# A nanobody against a helical patch of a non-ribosomal peptide synthase

The surface covered by this nanobody ran along a helix, through the adjoining loop and into the next helical segment, mixing hydrophobic side chains with polar and charged ones. It belonged to a non-ribosomal peptide synthase from Actinomycetes, represented here by what may be a single domain. All structures and binding effects described were predicted by computation, not measured in a laboratory.

Target sequence: MDQEEEMSIENKVAEIWKAVLTVPAGQEDDTFFELGGESISAVRLVSRIEDELDVLVDVGDIFEDDPNLAALIRTVQAKAAEAEAA

Starting nanobody: QVQLQESGGGLVQPGGSLRLSCAASGFTVSDRYMYWVRQAPEKGLEWVSTISSRRGVTYYKDSVKGRFTVSRDNAKNTLYLQMNSLKPEDAAQYYCATLDPSPSGKEYRGQGTQVTVSS

The predicted pose of the binder on its target:
Amino acid sequence: MDQEEEMSIENKVAEIWKAVLTVPAGQEDDTFFELGGESISAVRLVSRIEDELDVLVDVGDIFEDDPNLAALIRTVQAKAAEAEAA
Amino acid sequence: QVQLQESGGGLVQPGGSLRLSCAASGFTVSDRYMYWVRQAPEKGLEWVSTISSRRGVTYYKDSVKGRFTVSRDNAKNTLYLQMNSLKPEDAAQYYCATLDPSPSGKEYRGQGTQVTVSS
């Protein structure tokens, strides 16, 4: 996976994150639960990630890991690399 | 218009089984993320299971993994949740749901079906 693809994933995941969760100023590093995430928003995140990036993310991992945006980006990039290797 | 109708709930003893059905109209179930959520008294909505759109990959909340199976029947345009080894903590109103594919992602949910587990 090249840098342009990684940057495209990063930008799209950030866009989805901000569209699904309300991110107040100064809370750009807050985690899913700290931003008020819950069952529906978790499903929205993973649904849009599949629709826009063709990457599968387990909804349960959102709840177990409680990621911030940077962590979610890394997860999506890793899963995208796995899908390309298959 | 998108419509979802759940059925199959009821009263069971601990260890029992139920199969929930979700009849969909206005869209094809294999074209969208479909998911089950539940709500017990004094709790918020809790995600239970998801089946991804085209690929049909299933995911489960840890506490139901190995006991619940989500599936779909494209010919009947219906989503199922097979629930085995039911526990009192599984008692809830169960909803099937999907999201509109637009970026704002309007949620569509059915009316729900009640699952009661009594000891």

Numbering is sequential along each chain and follows no antibody scheme. At the start, the binder's framework residues Leu45 and Trp47 made backbone hydrogen bonds to target Ser39 and together covered target Ile40, Val43, Val59, Gly60 and Phe63. All three binding loops, CDR1 to CDR3, added contacts. Each design was made from, and compared with, the best so far, called the working design.

## 1. Positions 50, 59 and 103

According to the prediction, changing threonine 50 to tyrosine, tyrosine 59 to glutamate and proline 103 to lysine made binding far worse. In CDR2, Thr50 had grazed target Val59 and Tyr59 had rested on target Asp58; in CDR3, Pro103 had made a backbone hydrogen bond to target Arg48. No reliable pose emerged. Glutamate might have repelled Asp58, but no single substitution could be blamed. The starting design was retained.

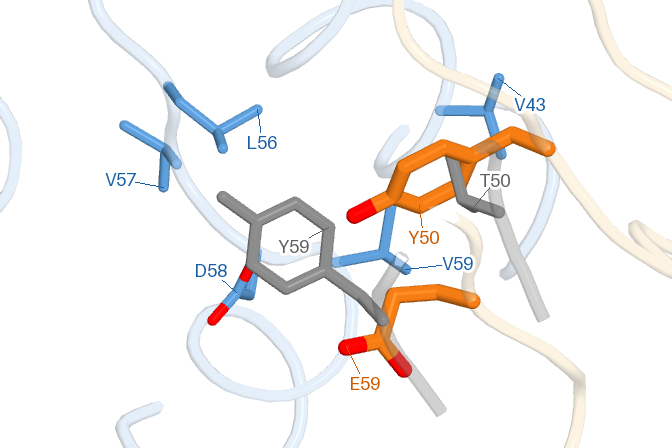
Tyrosine 59 to glutamate and threonine 50 to tyrosine near target Asp58 and Val59, with old side chains gray, new ones orange and target residues blue. These views use one predicted model apiece and draw its polar contacts as dashes; the text goes by what most predictions agree on, which may be fewer bonds.

## 2. Positions 33, 59 and 107

With tyrosine 33 changed to serine, tyrosine 59 to histidine and glutamate 107 to methionine, predicted binding suffered severely. Tyr33 in CDR1 had covered target Val46 and Ser47, Tyr59 target Asp58, and Glu107 in CDR3 target Ile40. The variant could not be placed with confidence, perhaps because several supports were disturbed together, and was dropped.

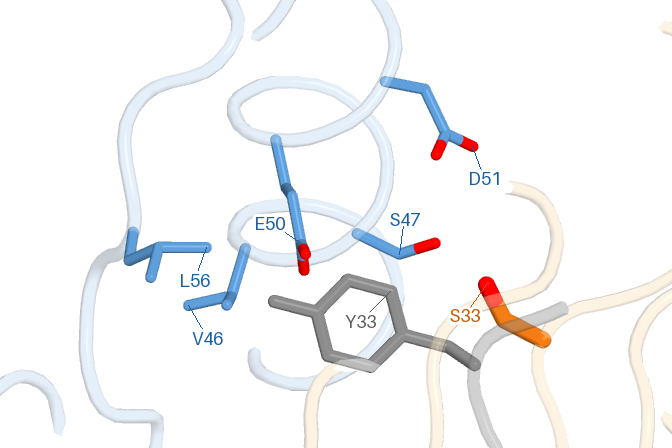
Tyrosine 33 to serine near target Val46, Ser47 and Glu50.

## 3. Position 99

Changing leucine 99 to phenylalanine within CDR3 favored binding in the model. Both side chains lay against target Val43 and Arg44, so the gain involved no new partner. The broader ring may have better covered the valine and the arginine's hydrocarbon stem. This became the working design.

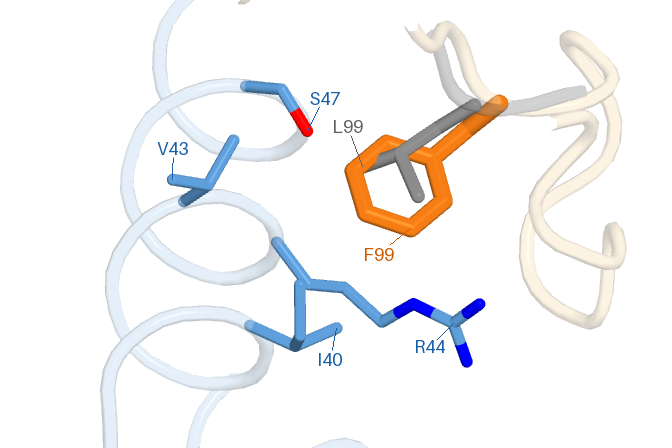
Leucine 99 to phenylalanine beside target Val43 and Arg44.

## 4. Position 99

Where phenylalanine 99 was changed to proline, computed affinity fell sharply. The residue left target Val43 and Arg44 for Ser47, and binder Leu45 lost its backbone hydrogen bond to target Ser39. New contacts, including binder Tyr33 with target Glu50, did not compensate. Proline probably both removed packing surface and constrained the loop. Phe99 stayed.

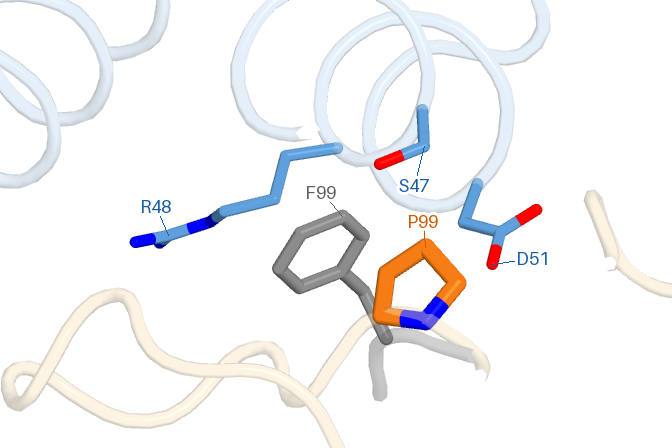
Phenylalanine 99 to proline near target Ser47, Arg48 and Asp51, with the old binder laid onto the new pose.

## 5. Position 57

In the valine 57 to tyrosine variant, predicted recognition of the target was much poorer. This CDR2 residue still met target Leu56, but binder Arg55 lost its contact with that leucine, and binder Tyr59 parted from target Val57. The bulky ring may have displaced its neighbors, and the valine was retained.

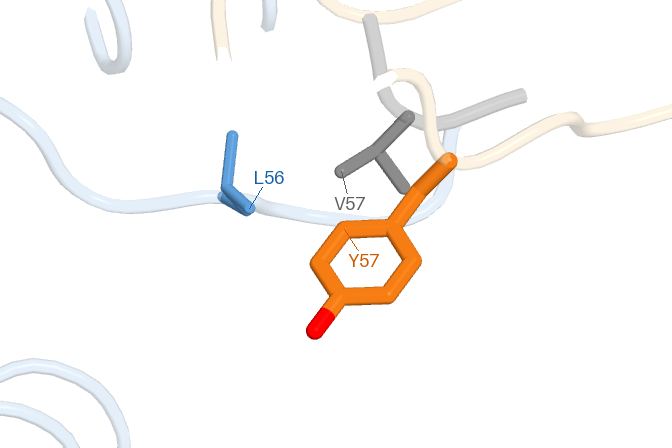
Valine 57 to tyrosine beside target Leu56.

## 6. Position 59

The tyrosine 59 to isoleucine variant was predicted to bind far worse than the working design. Tyrosine had lain across the target loop at Val57 and Asp58; with isoleucine, no dependable pose was found. A branched aliphatic side chain apparently could not replace the flat ring, and Tyr59 remained.

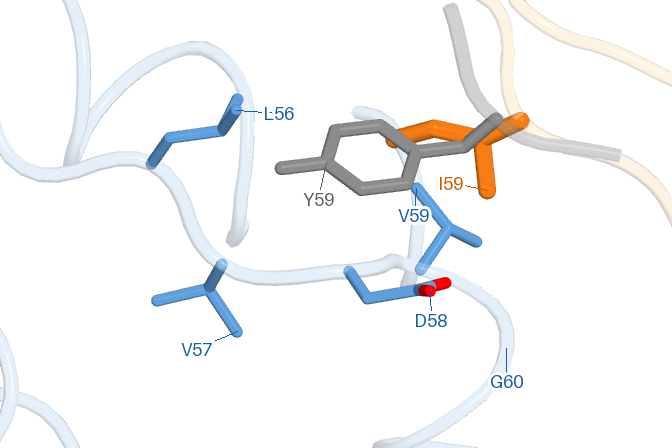
Tyrosine 59 to isoleucine near target Val57 and Asp58.

## 7. Position 33

On changing tyrosine 33 to isoleucine, modelled binding improved. Tyrosine had touched target Val43, Val46 and Ser47, whereas isoleucine kept only Ser47. However, binder Ser52 now reached target Leu56, and binder Phe99 reached target Ser47. The smaller side chain may have let neighboring loops settle closer. The substitution was carried forward.

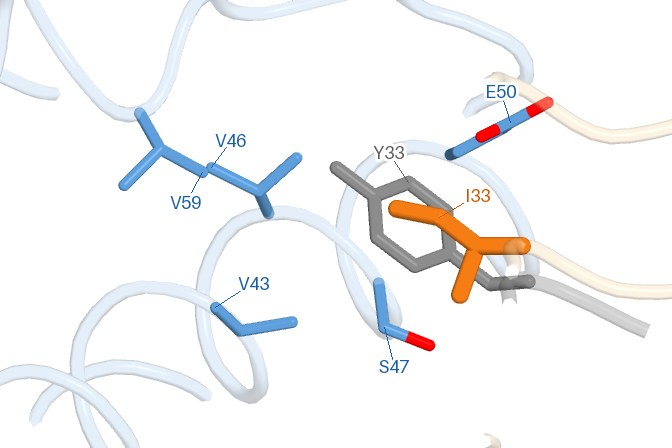
Tyrosine 33 to isoleucine near target Val43, Val46 and Ser47.

## 8. Position 105

Changing glycine 105 to serine in CDR3 was predicted to favor binding. The backbone hydrogen bond to target Arg44 survived, and the serine also leaned against target Arg48. A small polar side chain seemingly added contact without disturbing the backbone. Ser105 joined the working design.

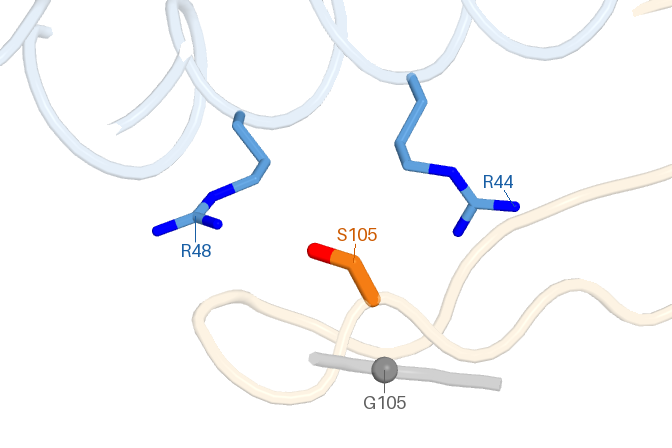
Glycine 105 to serine beside target Arg44 and Arg48.

## 9. Position 100

Where aspartate 100 was changed to glycine, expected affinity declined. The aspartate had only brushed target Asp51, and glycine made no lasting contact. Yet binder Ser102 lost its hydrogen bonds to Asp51 and binder Ser52 left target Leu56, despite new CDR3 packing on target Arg48 and Ile40. Glycine may have loosened the loop. Asp100 was kept.

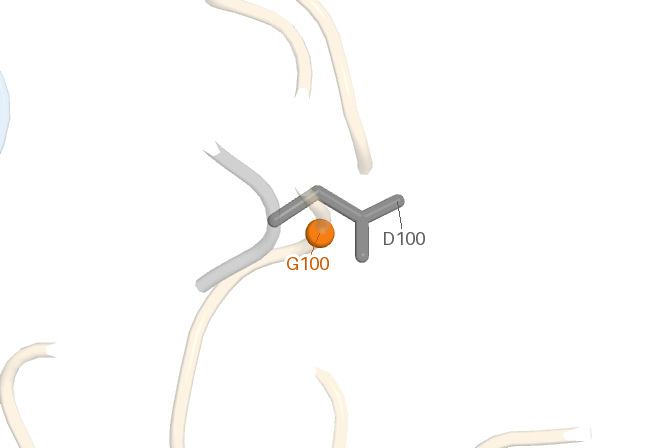
Aspartate 100 to glycine, with no target residue close enough to be drawn.

## 10. Positions 30, 33 and 106

With serine 30 changed to arginine, isoleucine 33 to leucine and lysine 106 to glutamate, computed recognition was better. Positions 30 and 106 had no persistent target contact before or after, while Leu33 held target Ser47 and added Val46. That hydrophobic contact was a plausible cause, but leucine was never tested alone. All three substitutions were carried forward.

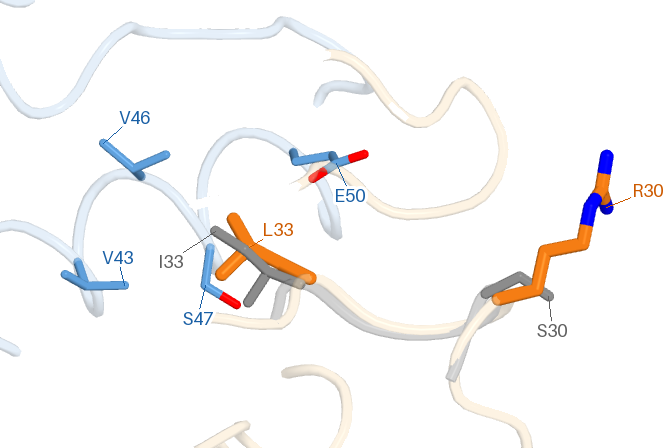
Isoleucine 33 to leucine and serine 30 to arginine, shown with target Val46 and Ser47.

## 11. Position 53

According to the prediction, the serine 53 to histidine variant bound worse than the working design. This CDR2 serine had hydrogen-bonded to target Glu50 through both backbone and side chain. Histidine kept the backbone bond but replaced the other with simple packing, probably a poor exchange beside a carboxylate. Ser53 stayed.

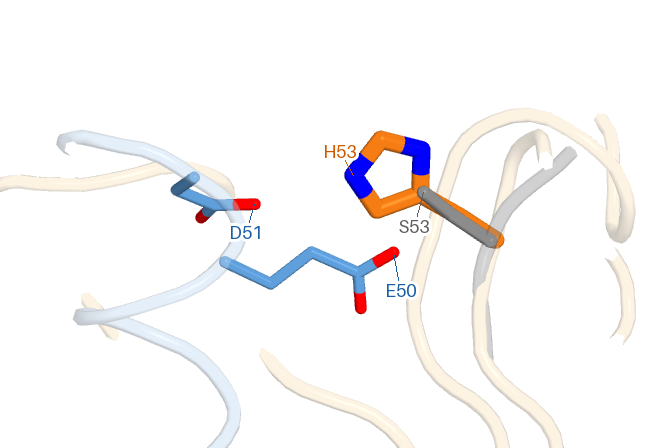
Serine 53 to histidine beside target Glu50 and Asp51.

## 12. Position 99

On returning phenylalanine 99 to leucine, predicted binding suffered. Leucine held target Val43 and Arg44 but not Ser47. Although other CDR3 packing appeared, the losses included binder Trp47 against target Val43 and the backbone hydrogen bond from binder Ser102 to target Asp51. The ring again seemed the better fit and was retained.

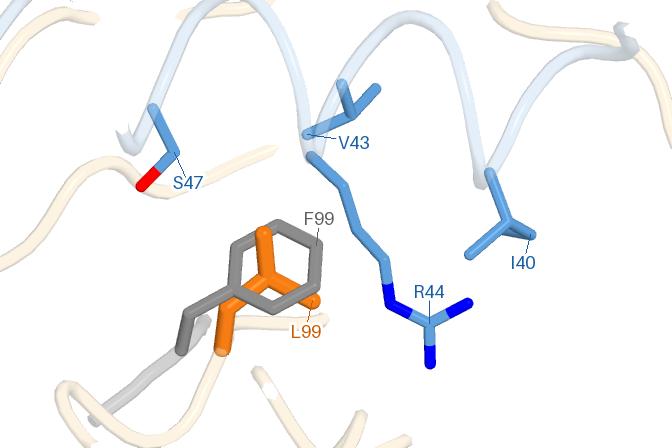
Phenylalanine 99 to leucine near target Val43, Arg44 and Ser47.

## 13. Position 59

Changing tyrosine 59 to phenylalanine had an essentially neutral influence on modelled binding. Either ring rested on target Asp58. Set beside the isoleucine result, this suggested that the ring mattered and its hydroxyl did little. The working design kept tyrosine.

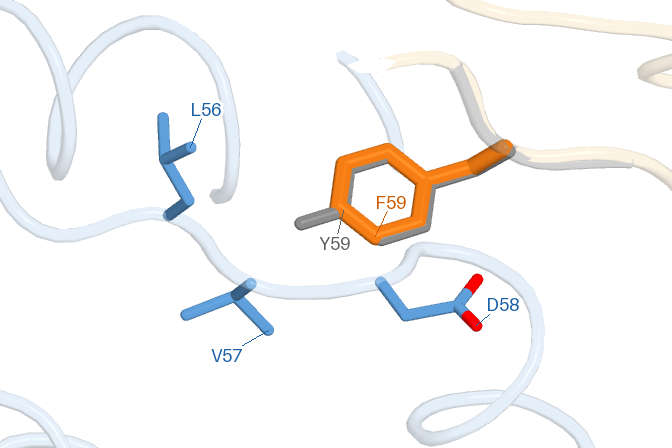
Tyrosine 59 to phenylalanine near target Leu56, Val57 and Asp58.

## 14. Positions 57, 103 and 105

Where valine 57 was changed to phenylalanine, proline 103 to tyrosine and serine 105 to aspartate, predicted affinity dropped. Phe57 still met target Leu56, and Asp105 added a salt bridge to target Arg44, but positions 103 and 105 both left target Arg48. Binder Ser102 also lost hydrogen bonds to target Asp51 and Glu52. The losses apparently outweighed the new charge pair, though individual effects were inseparable. None was adopted.

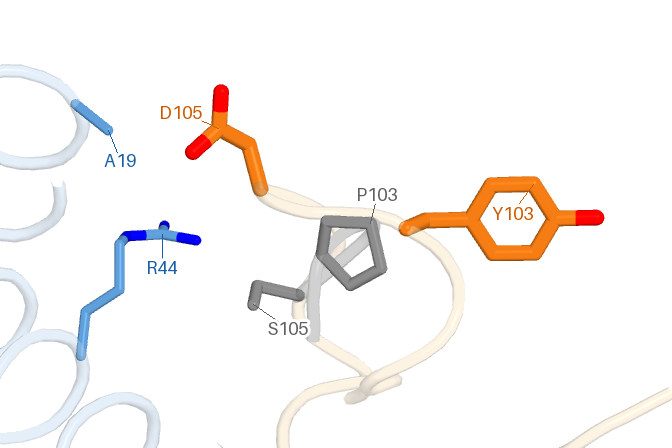
Serine 105 to aspartate and proline 103 to tyrosine with target Ala19 and Arg44, the old binder laid onto the new pose.

## 15. Position 53

In the serine 53 to lysine variant, predicted recognition was about the same. Like histidine, lysine kept the backbone hydrogen bond to target Glu50 and lost the side-chain one; binder Arg55 also lost a hydrogen bond to target Asp54. A new salt bridge from lysine to target Asp51 may have balanced the account. Ser53 remained.

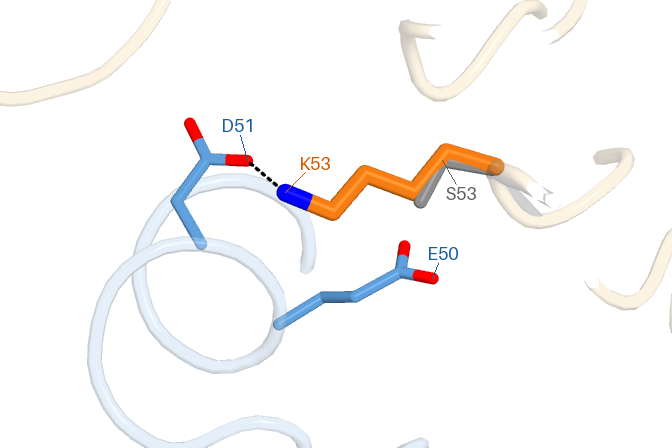
Serine 53 to lysine beside target Glu50 and Asp51.

## 16. Positions 55, 100 and 102

The design changing arginine 55 to leucine, aspartate 100 to tyrosine and serine 102 to asparagine was predicted to bind much like the working design. Leu55 gave up the salt bridge and hydrogen bond to target Asp54 and the contact with target Leu56. Tyr100 found no stable partner, and Asn102 packed against target Asp51 without serine's hydrogen bonds. Gains elsewhere, including a salt bridge from binder Arg32 to Asp51, possibly compensated. The set was not carried forward.

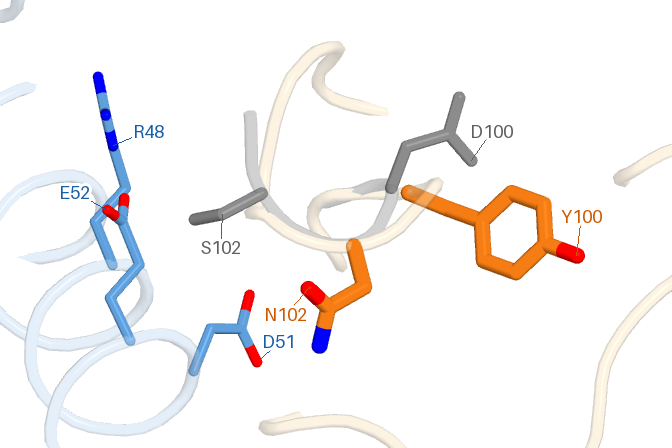
Serine 102 to asparagine and aspartate 100 to tyrosine with target Arg48, Asp51 and Glu52.

## 17. Positions 35, 101 and 103

With tyrosine 35 changed to tryptophan and prolines 101 and 103 to alanine, computed binding suffered greatly. Tyr35 had sat against target Val43, while the prolines had skimmed target Asp51 and Arg48, respectively. Without a trustworthy pose, crowding by tryptophan could not be distinguished from a slackened CDR3. The design was set aside.

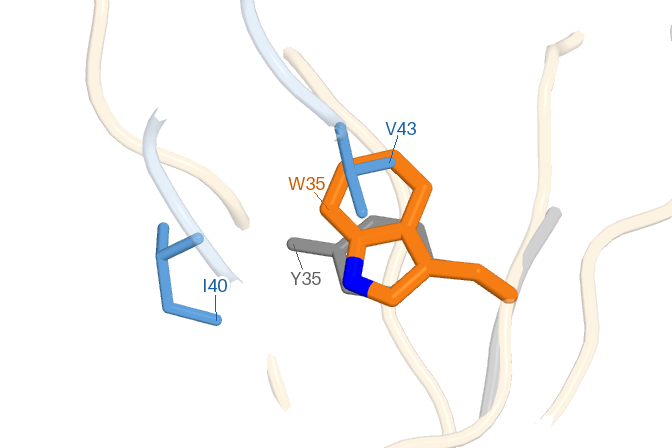
Tyrosine 35 to tryptophan near target Ile40 and Val43, with the variant laid onto the earlier design's pose.

## The final design and what the target favored

Design 10 was the best overall, with a confidently modelled interface and far better predicted binding than the start. It carried Arg30, Leu33, Phe99, Ser105 and Glu106.

Final nanobody: QVQLQESGGGLVQPGGSLRLSCAASGFTVRDRLMYWVRQAPEKGLEWVSTISSRRGVTYYKDSVKGRFTVSRDNAKNTLYLQMNSLKPEDAAQYYCATFDPSPSSEEYRGQGTQVTVSS

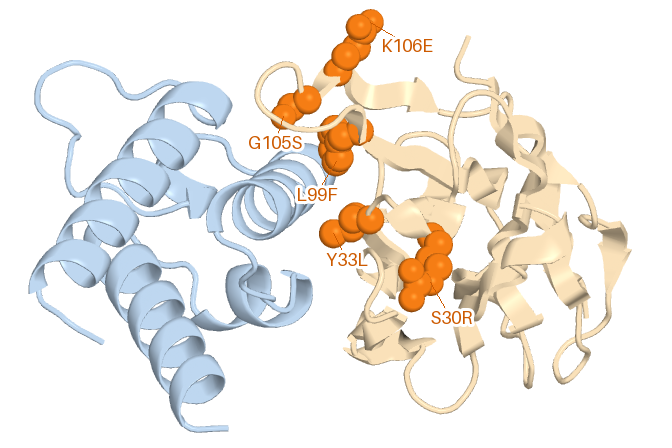
The whole final complex, with the target pale blue, the binder pale orange and side chains that differ from the start as orange spheres.

The predictions favored a hydrophobic center, with binder Tyr35, Leu45 and Trp47 covering the patch around target Ile40 and Val43. Beside it, they preferred phenylalanine at binder position 99 and a medium-sized aliphatic residue at 33. Against the target loop, they favored compact valine at 57 and tyrosine or phenylalanine at 59.

At the charged rim, the predictions favored small polar residues: binder Ser105 against target Arg44 and Arg48, and binder Ser53 against target Glu50, although lysine served about as well at 53. Binder Ser102 and Arg55 also engaged acidic residues, but could be replaced in one combined design. The single substitutions to avoid were proline or leucine at 99, tyrosine at 57, isoleucine at 59, histidine at 53 and glycine at 100.